Nanobody edits against the DUF3606 domain-containing protein of Luteibacter anthropi

This site on the DUF3606 domain-containing protein from Luteibacter anthropi posed a mixed chemical problem. An N-terminal loop offered backbone groups and scattered aliphatic side chains, while the neighboring helix presented aromatic rings among polar and charged residues. A nanobody had to cover the hydrophobic parts while satisfying the polar groups it buried.

Target sequence: MNVVGINTTDLSKIRIDINQATDLRYWMRNLGVTAHELCLAVAAAGDVPTDVRAEIRRRRRMFAPDRA

Starting nanobody: EVQLQASGGGLVQAGGSLRLSCAASGRTDDTEIMAWFRQAPGKEREFVTAILLALGKASYTDSVKGRFTISRDNAKNTVYLEMNSLKPEDTAVYYCATSEYFDRDSYTRPSSYDYWGQGTQVTVSS

Folding the sequences together gives this model.
């Protein structure tokens, strides 16, 4: 019975830890962003995934070229 | 495509224990979350527990906390549900499910899961 480090948590309250490589990779994939984008969003919005997602969307609308 | 096979169900007396297994096969490299749901006769499927595979973090519905434990075999693409202190209210068909995506606001909804096992019956007698 080899169970790898399972932590019980409330997944609705999960936080992003960009200083852990596994977290960084996971949230890059989950949010569809580069490491740079993720780090900037966390610096601006904190470590709550919904806040980070909103910040990523805000930055992409602000800096995106116009779309036809 | 991912195939899931749930097993380990059975008949137990109240207070007893069972261990369910959910084996994943096919293109499992992209699976992000695996979950257990259950459905009692005449009711909708309800969330029991889920595990974020890469992070090793799990969540439980309130009615099973402290009694049920989800775990994973990191070599076999298998998750387990160890159910202890079983109650007649736990009687249901238990389904495992998986998705490539985790959303913290919707992971307890069956519609968030792309692949489902056929289910295994758990019956807890009083």

All structures and binding effects here are model predictions, and experiments might show something different. Numbering runs sequentially along each chain, without an antibody scheme.

At the start, the binder's CDR2 ran along the target's loop and reached the helix, CDR1 met the helix at target Y26, R29 and N30, and CDR3 lay against target L11, S12, I14 and W27. Each round began from the best design so far.

1. S to R at position 59, in CDR2, lowered predicted affinity. Serine had hydrogen-bonded to the backbone of target T9 and rested against L11. With arginine, the complex could not be placed reliably, perhaps because a long, charged side chain did not fit where a small hydroxyl had served.

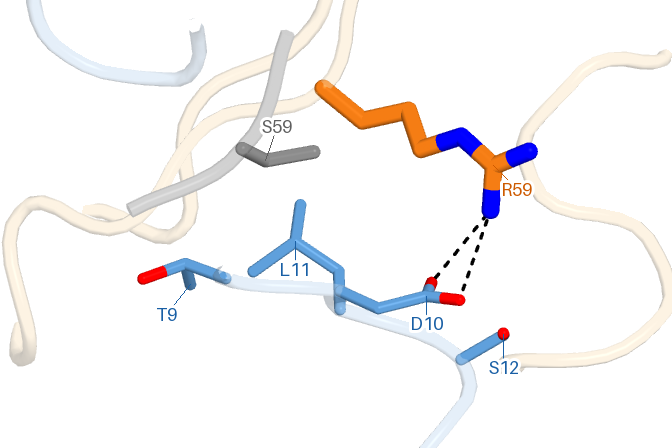
S to R at position 59 near target T9, D10, L11 and S12, with the old side chain gray, the new one orange and target residues blue. Throughout, dashed lines are the polar contacts of just the one model drawn; a bond that most other predictions lack is treated as absent in the text.

2. R to K at position 104, in CDR3, left predicted affinity about the same, and arginine stayed. It had touched target S12, I14, P49 and T50, hydrogen-bonding to T50 and the S12 backbone. Lysine kept only a contact with S12, and binder F102 lost target W27, suggesting that the arginine's wide reach brought little net benefit.

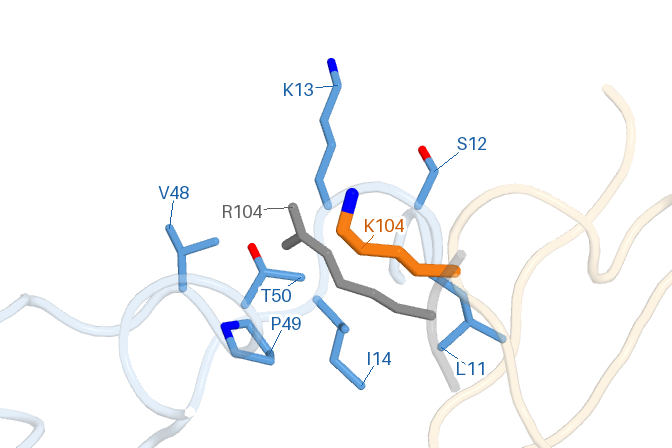
R to K at position 104, with target S12, I14, P49 and T50.

3. D to G at position 30, in CDR1, made no appreciable difference to predicted binding and was not kept. Aspartate had formed a salt bridge and a backbone hydrogen bond with target R29, whereas glycine made no lasting contact. Water competes well for such charges, which may explain the indifference.

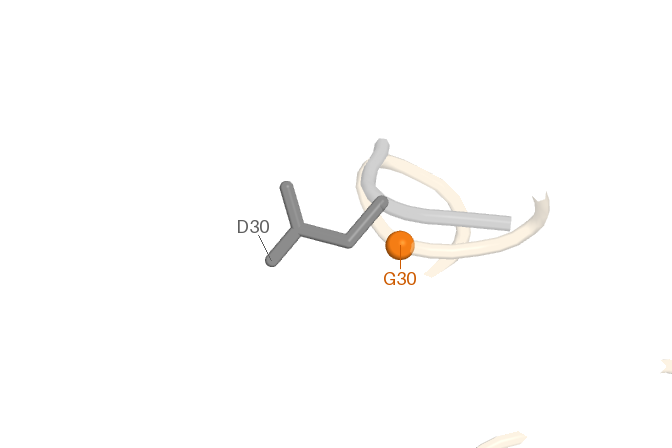
D to G at position 30, with the old binder laid onto the new pose and no target residue near enough to draw.

4. E to D at position 32, in CDR1, raised predicted affinity greatly, giving a new best design so far. Both acids lay against target Y26 and hydrogen-bonded to it, though aspartate lacked glutamate's bond to N30. In CDR3, binder Y101 gained a contact with target N30 and a hydrogen bond to R53, while binder R104 traded its bond to target T50 for one to the I14 backbone. The shorter acid may have let CDR3 settle more favorably.

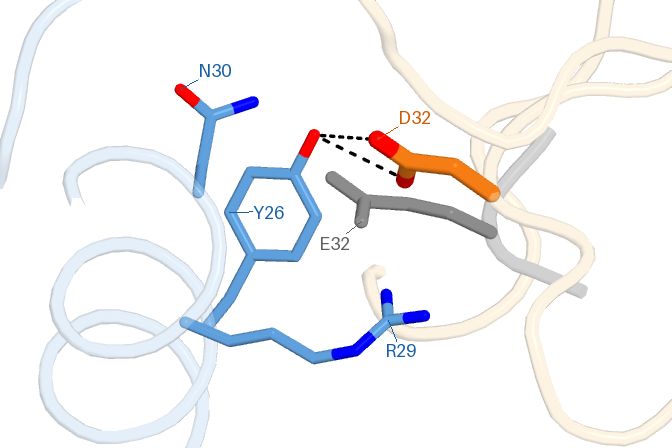
E to D at position 32, with target Y26, R29 and N30.

5. I to Y at position 51, in CDR2, was disfavored by the calculation. Both residues touched target I6. Binder Y107 gained a hydrogen bond to the target's S12 backbone, but binder S59 lost its bond to target T9, so the larger ring may have disturbed the alignment along the loop.

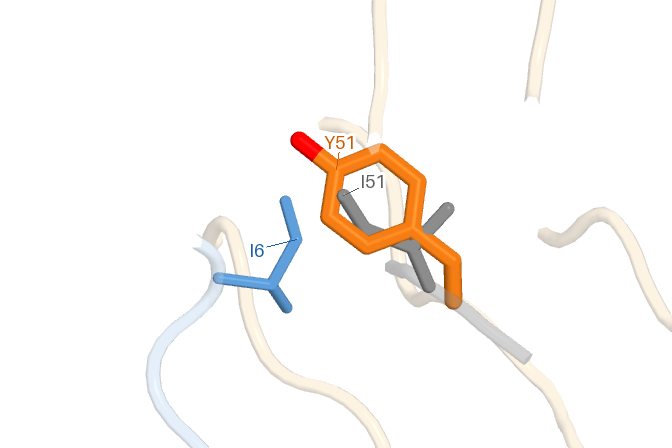
I to Y at position 51, with target I6.

6. L to W at position 55, in CDR2, made predicted binding much weaker. Leucine had nestled against target T22, D23 and Y26, and the indole left T22 while reaching I14 and W27. CDR1 rearranged its polar contacts with target R29 and N30, and binder K57 and S59 lost their interactions with target T9. The bulk probably pushed CDR2 out of position.

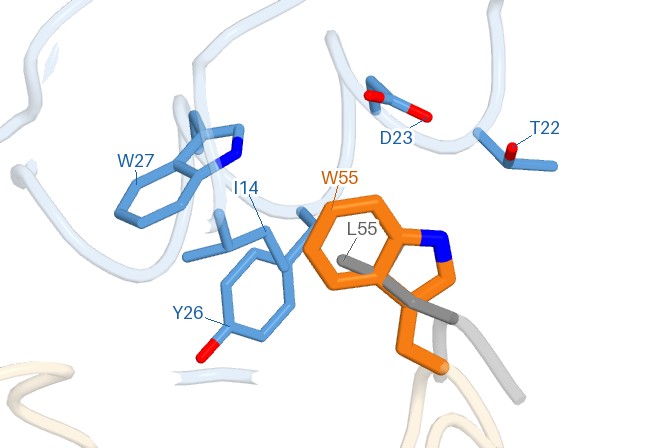
L to W at position 55, with target I14, T22, D23, Y26 and W27.

7. A to V at position 54, in CDR2, and R to L at position 104 together decreased predicted affinity. Valine pressed against target Y26, which alanine had only grazed. Leucine touched target P49 and T50, giving up arginine's contacts with S12 and I14 and removing a positive charge near R15. The binder moved, gaining a salt bridge from its D105 to target R53, but its D30 lost the bridge to R29, and its I51 and L52 left I6 and Y26. Neither edit could be blamed individually.

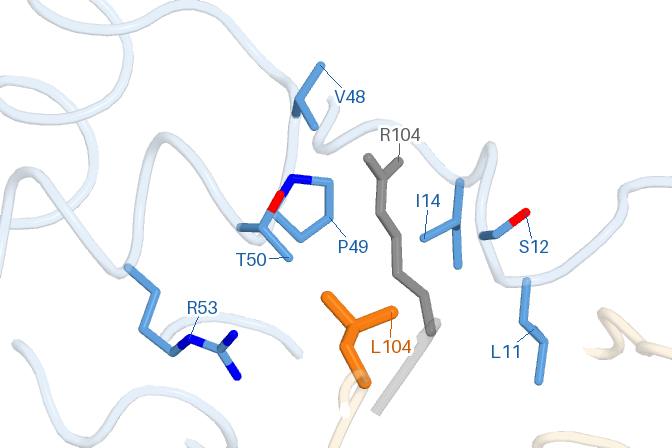
R to L at position 104, with target S12, I14, P49, T50 and R53.

8. L to H at position 55 was predicted to destabilize the complex severely. No dependable binding arrangement emerged, so the new contacts could not be read. A flat, polar imidazole was plausibly a poor substitute for leucine's branched hydrocarbon against target T22, D23 and Y26.

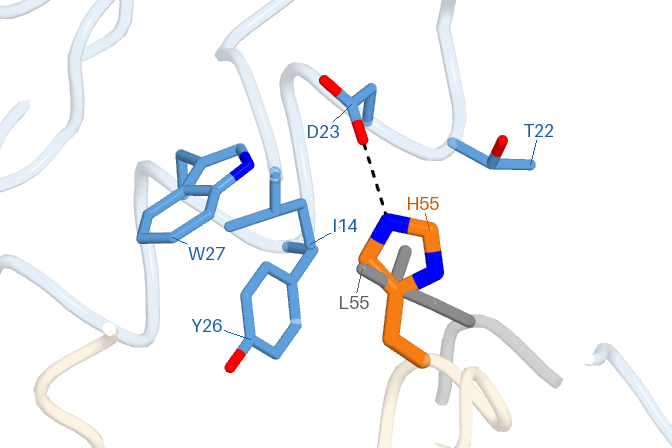
L to H at position 55, with target T22, D23, Y26 and W27.

9. A to G at position 58, in CDR2, weakened predicted binding. The main-chain hydrogen bonds to target N7 and T9 survived, but binder S59 lost its bond to target T9 and binder L52 left target Y26. Removing the methyl may have loosened this stretch of the binder.

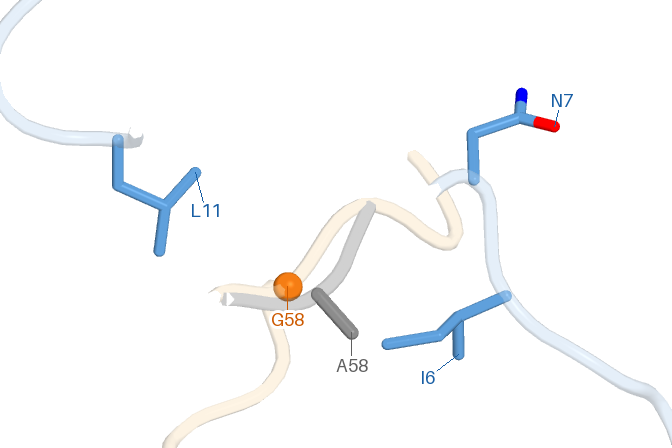
A to G at position 58, with target I6, N7 and L11.

10. G to N at position 56, in CDR2, increased predicted affinity and was carried forward. Asparagine preserved the main-chain hydrogen bond to target N7 and added contact with I6, which the binder's framework R72 now touched too. Asparagine tolerates many backbone conformations typical of glycine, so it may have covered more of I6 without straining the loop.

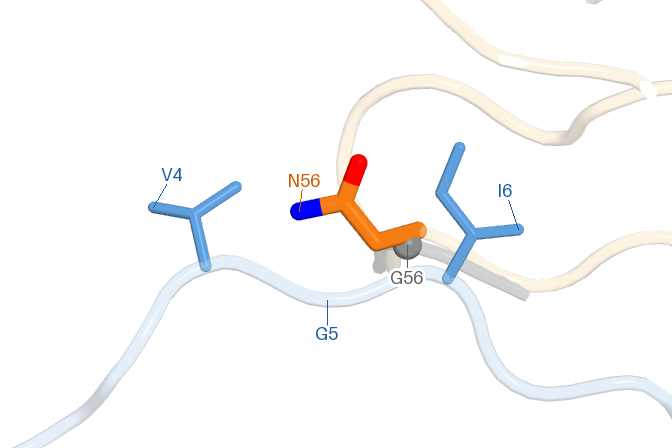
G to N at position 56, with target V4, G5 and I6.

11. Y to K at position 101, in CDR3, had little effect on predicted affinity, and tyrosine remained. Lysine still touched target N30 and added a hydrogen bond to its backbone, but replaced tyrosine's bond to R53 with a nearby like charge. Gain and loss may have cancelled.

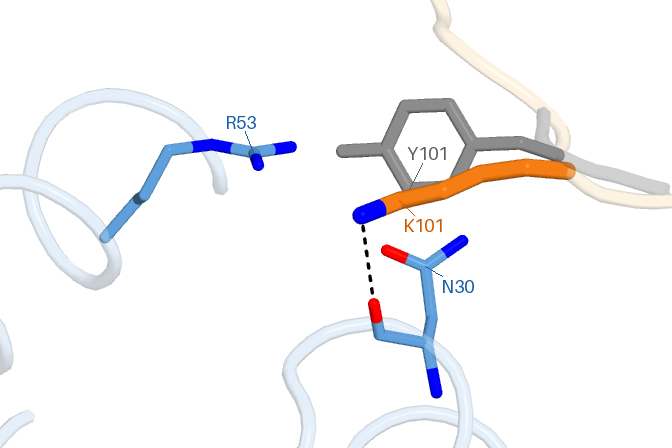
Y to K at position 101, with target N30 and R53.

12. L to I at position 52, in CDR2, and R to S at position 104 were jointly favored by the calculation, and both entered the best design so far. Isoleucine touched target L11 and Y26 as leucine had. Serine retained only target S12, and binder D32 gained a hydrogen bond to target N30. Removing the positive charge near target R15 might have helped, as might a better isoleucine fit, but the effects were not separated.

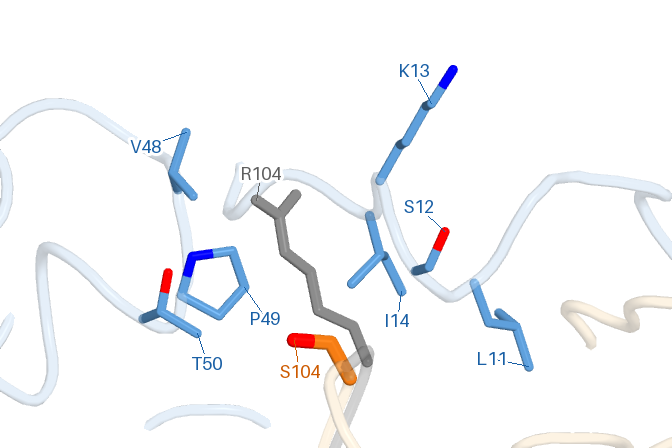
R to S at position 104, with target S12, I14, P49 and T50.

13. L to F at position 55 caused a large fall in predicted affinity. Like tryptophan, phenylalanine kept target D23 and Y26 and reached I14, but lost T22. With histidine also disfavored, the site appeared to require leucine's shape as well as its hydrophobicity.

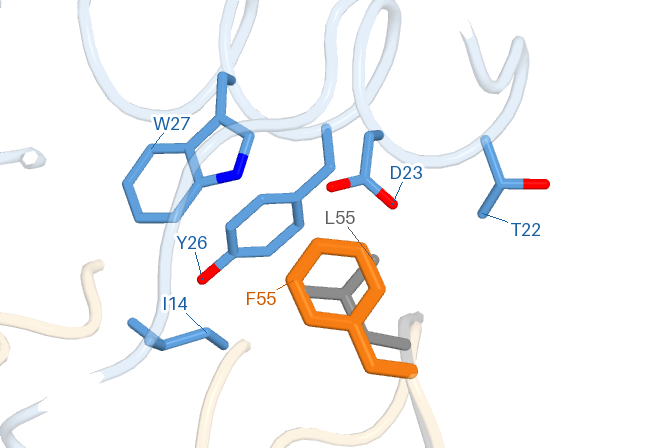
L to F at position 55, with target I14, T22, D23 and Y26.

14. D to G at position 32 was strongly disfavored by the calculation. Aspartate's hydrogen bonds to target Y26 and N30 disappeared, leaving no persistent contact there, and binder L55 slipped off target T22. This acid seemed to anchor the binder on the helix, in contrast to the one at position 30.

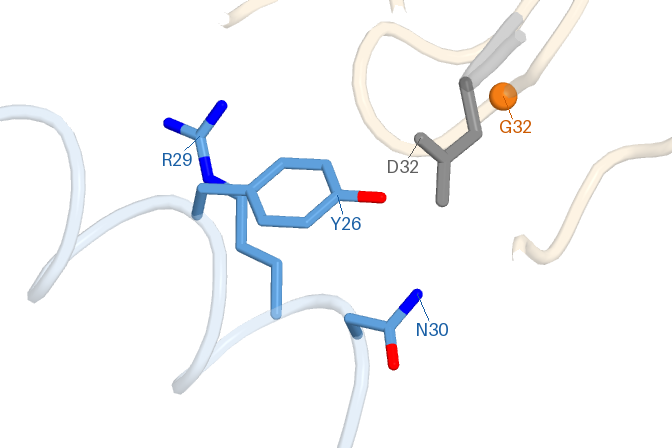
D to G at position 32, with target Y26, R29 and N30.

15. D to E at position 29, in CDR1, and S to T at position 104 left predicted binding essentially unchanged, and neither was retained. Both acids only brushed target R29. Threonine added target P49 to serine's contact with S12, and binder K57 reached target I14, without evident benefit.

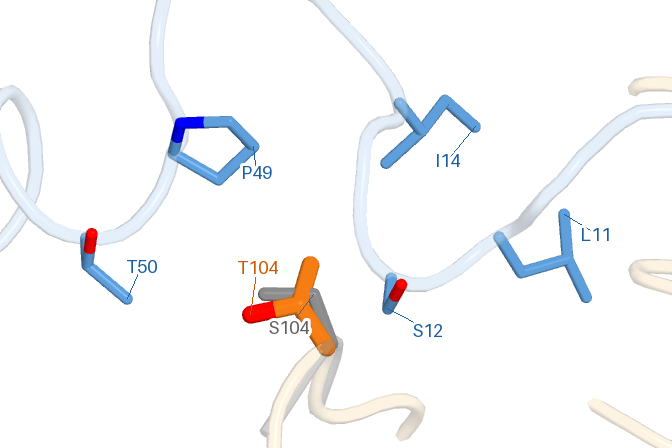
S to T at position 104, with target S12, I14, P49 and T50.

16. A to T at position 58 reduced predicted affinity. Threonine touched target G5 and added a hydrogen bond to the N7 backbone, but the main-chain bond to T9 was lost. Binder S59 gained a bond to the target's L11 backbone, while binder I51 and N56 left target I6 and binder K57 left T9. The branched side chain probably disturbed the close pairing of the chains.

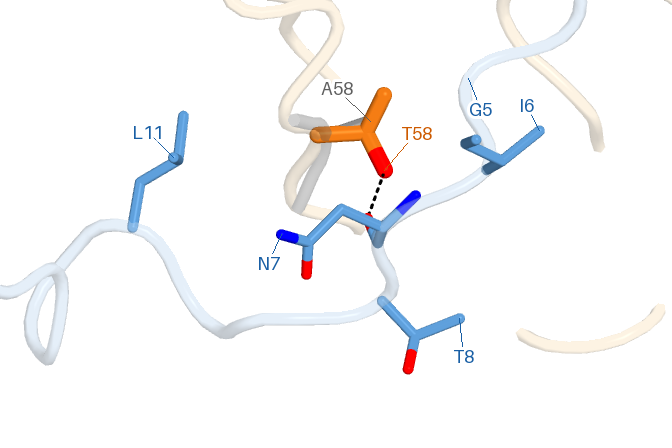
A to T at position 58, with target G5, I6, N7, T8 and L11.

17. Y to V at position 101 and F to Y at position 102, both in CDR3, sharply decreased predicted affinity. Valine lost the bond to target R53 and scarcely reached N30. The new tyrosine kept phenylalanine's contacts with target L11, W27 and N30 and hydrogen-bonded to the L11 backbone, but lost I14. Binder L55 also left target T22. Either a shortened side chain or a hydroxyl in a hydrophobic patch could have been responsible.

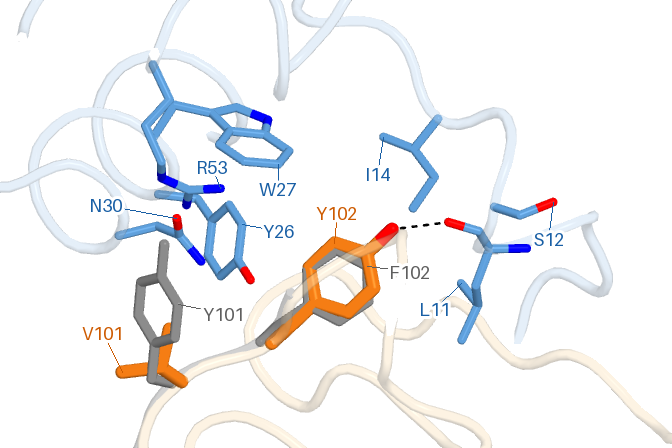
Y to V at position 101 and F to Y at position 102, with target L11, I14, W27, N30 and R53.

The best design overall came from round 12 and carried E to D at position 32, L to I at position 52, G to N at position 56 and R to S at position 104. Its predicted binding was much stronger than that of the starting nanobody, and its interface was modelled with confidence.

Final nanobody: EVQLQASGGGLVQAGGSLRLSCAASGRTDDTDIMAWFRQAPGKEREFVTAIILALNKASYTDSVKGRFTISRDNAKNTVYLEMNSLKPEDTAVYYCATSEYFDSDSYTRPSSYDYWGQGTQVTVSS

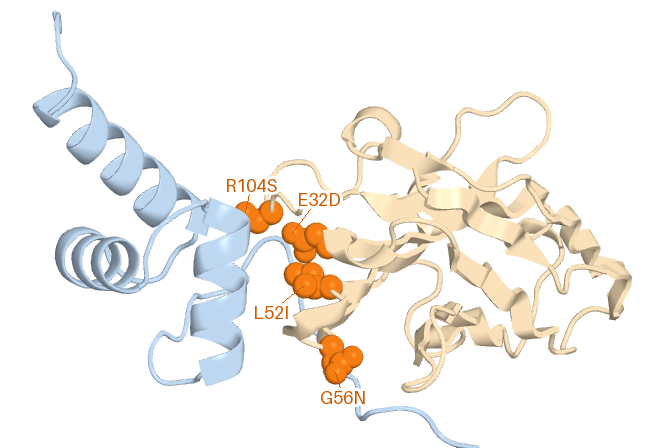
The final complex, with the target pale blue, the binder pale orange and side chains that differ from the start as orange spheres.

On the target's helix, the predictions favored a short acid at binder position 32 for Y26 and N30, and leucine at 55 against T22, D23 and Y26. Along the target's loop, they favored backbone pairing with N7 and T9, supported by binder N56, A58 and S59, with binder I51 against target I6. The best design covered the target's L11, I14, Y26 and W27 patch with I52 and F102, and had a small polar residue at 104, though these choices were never tested alone. Position 101 accepted tyrosine or lysine beside target N30, and the salt bridge from position 30 appeared dispensable. The calculations argued against rings at 55, glycine at 32, tyrosine at 51, glycine or threonine at 58, and arginine at 59.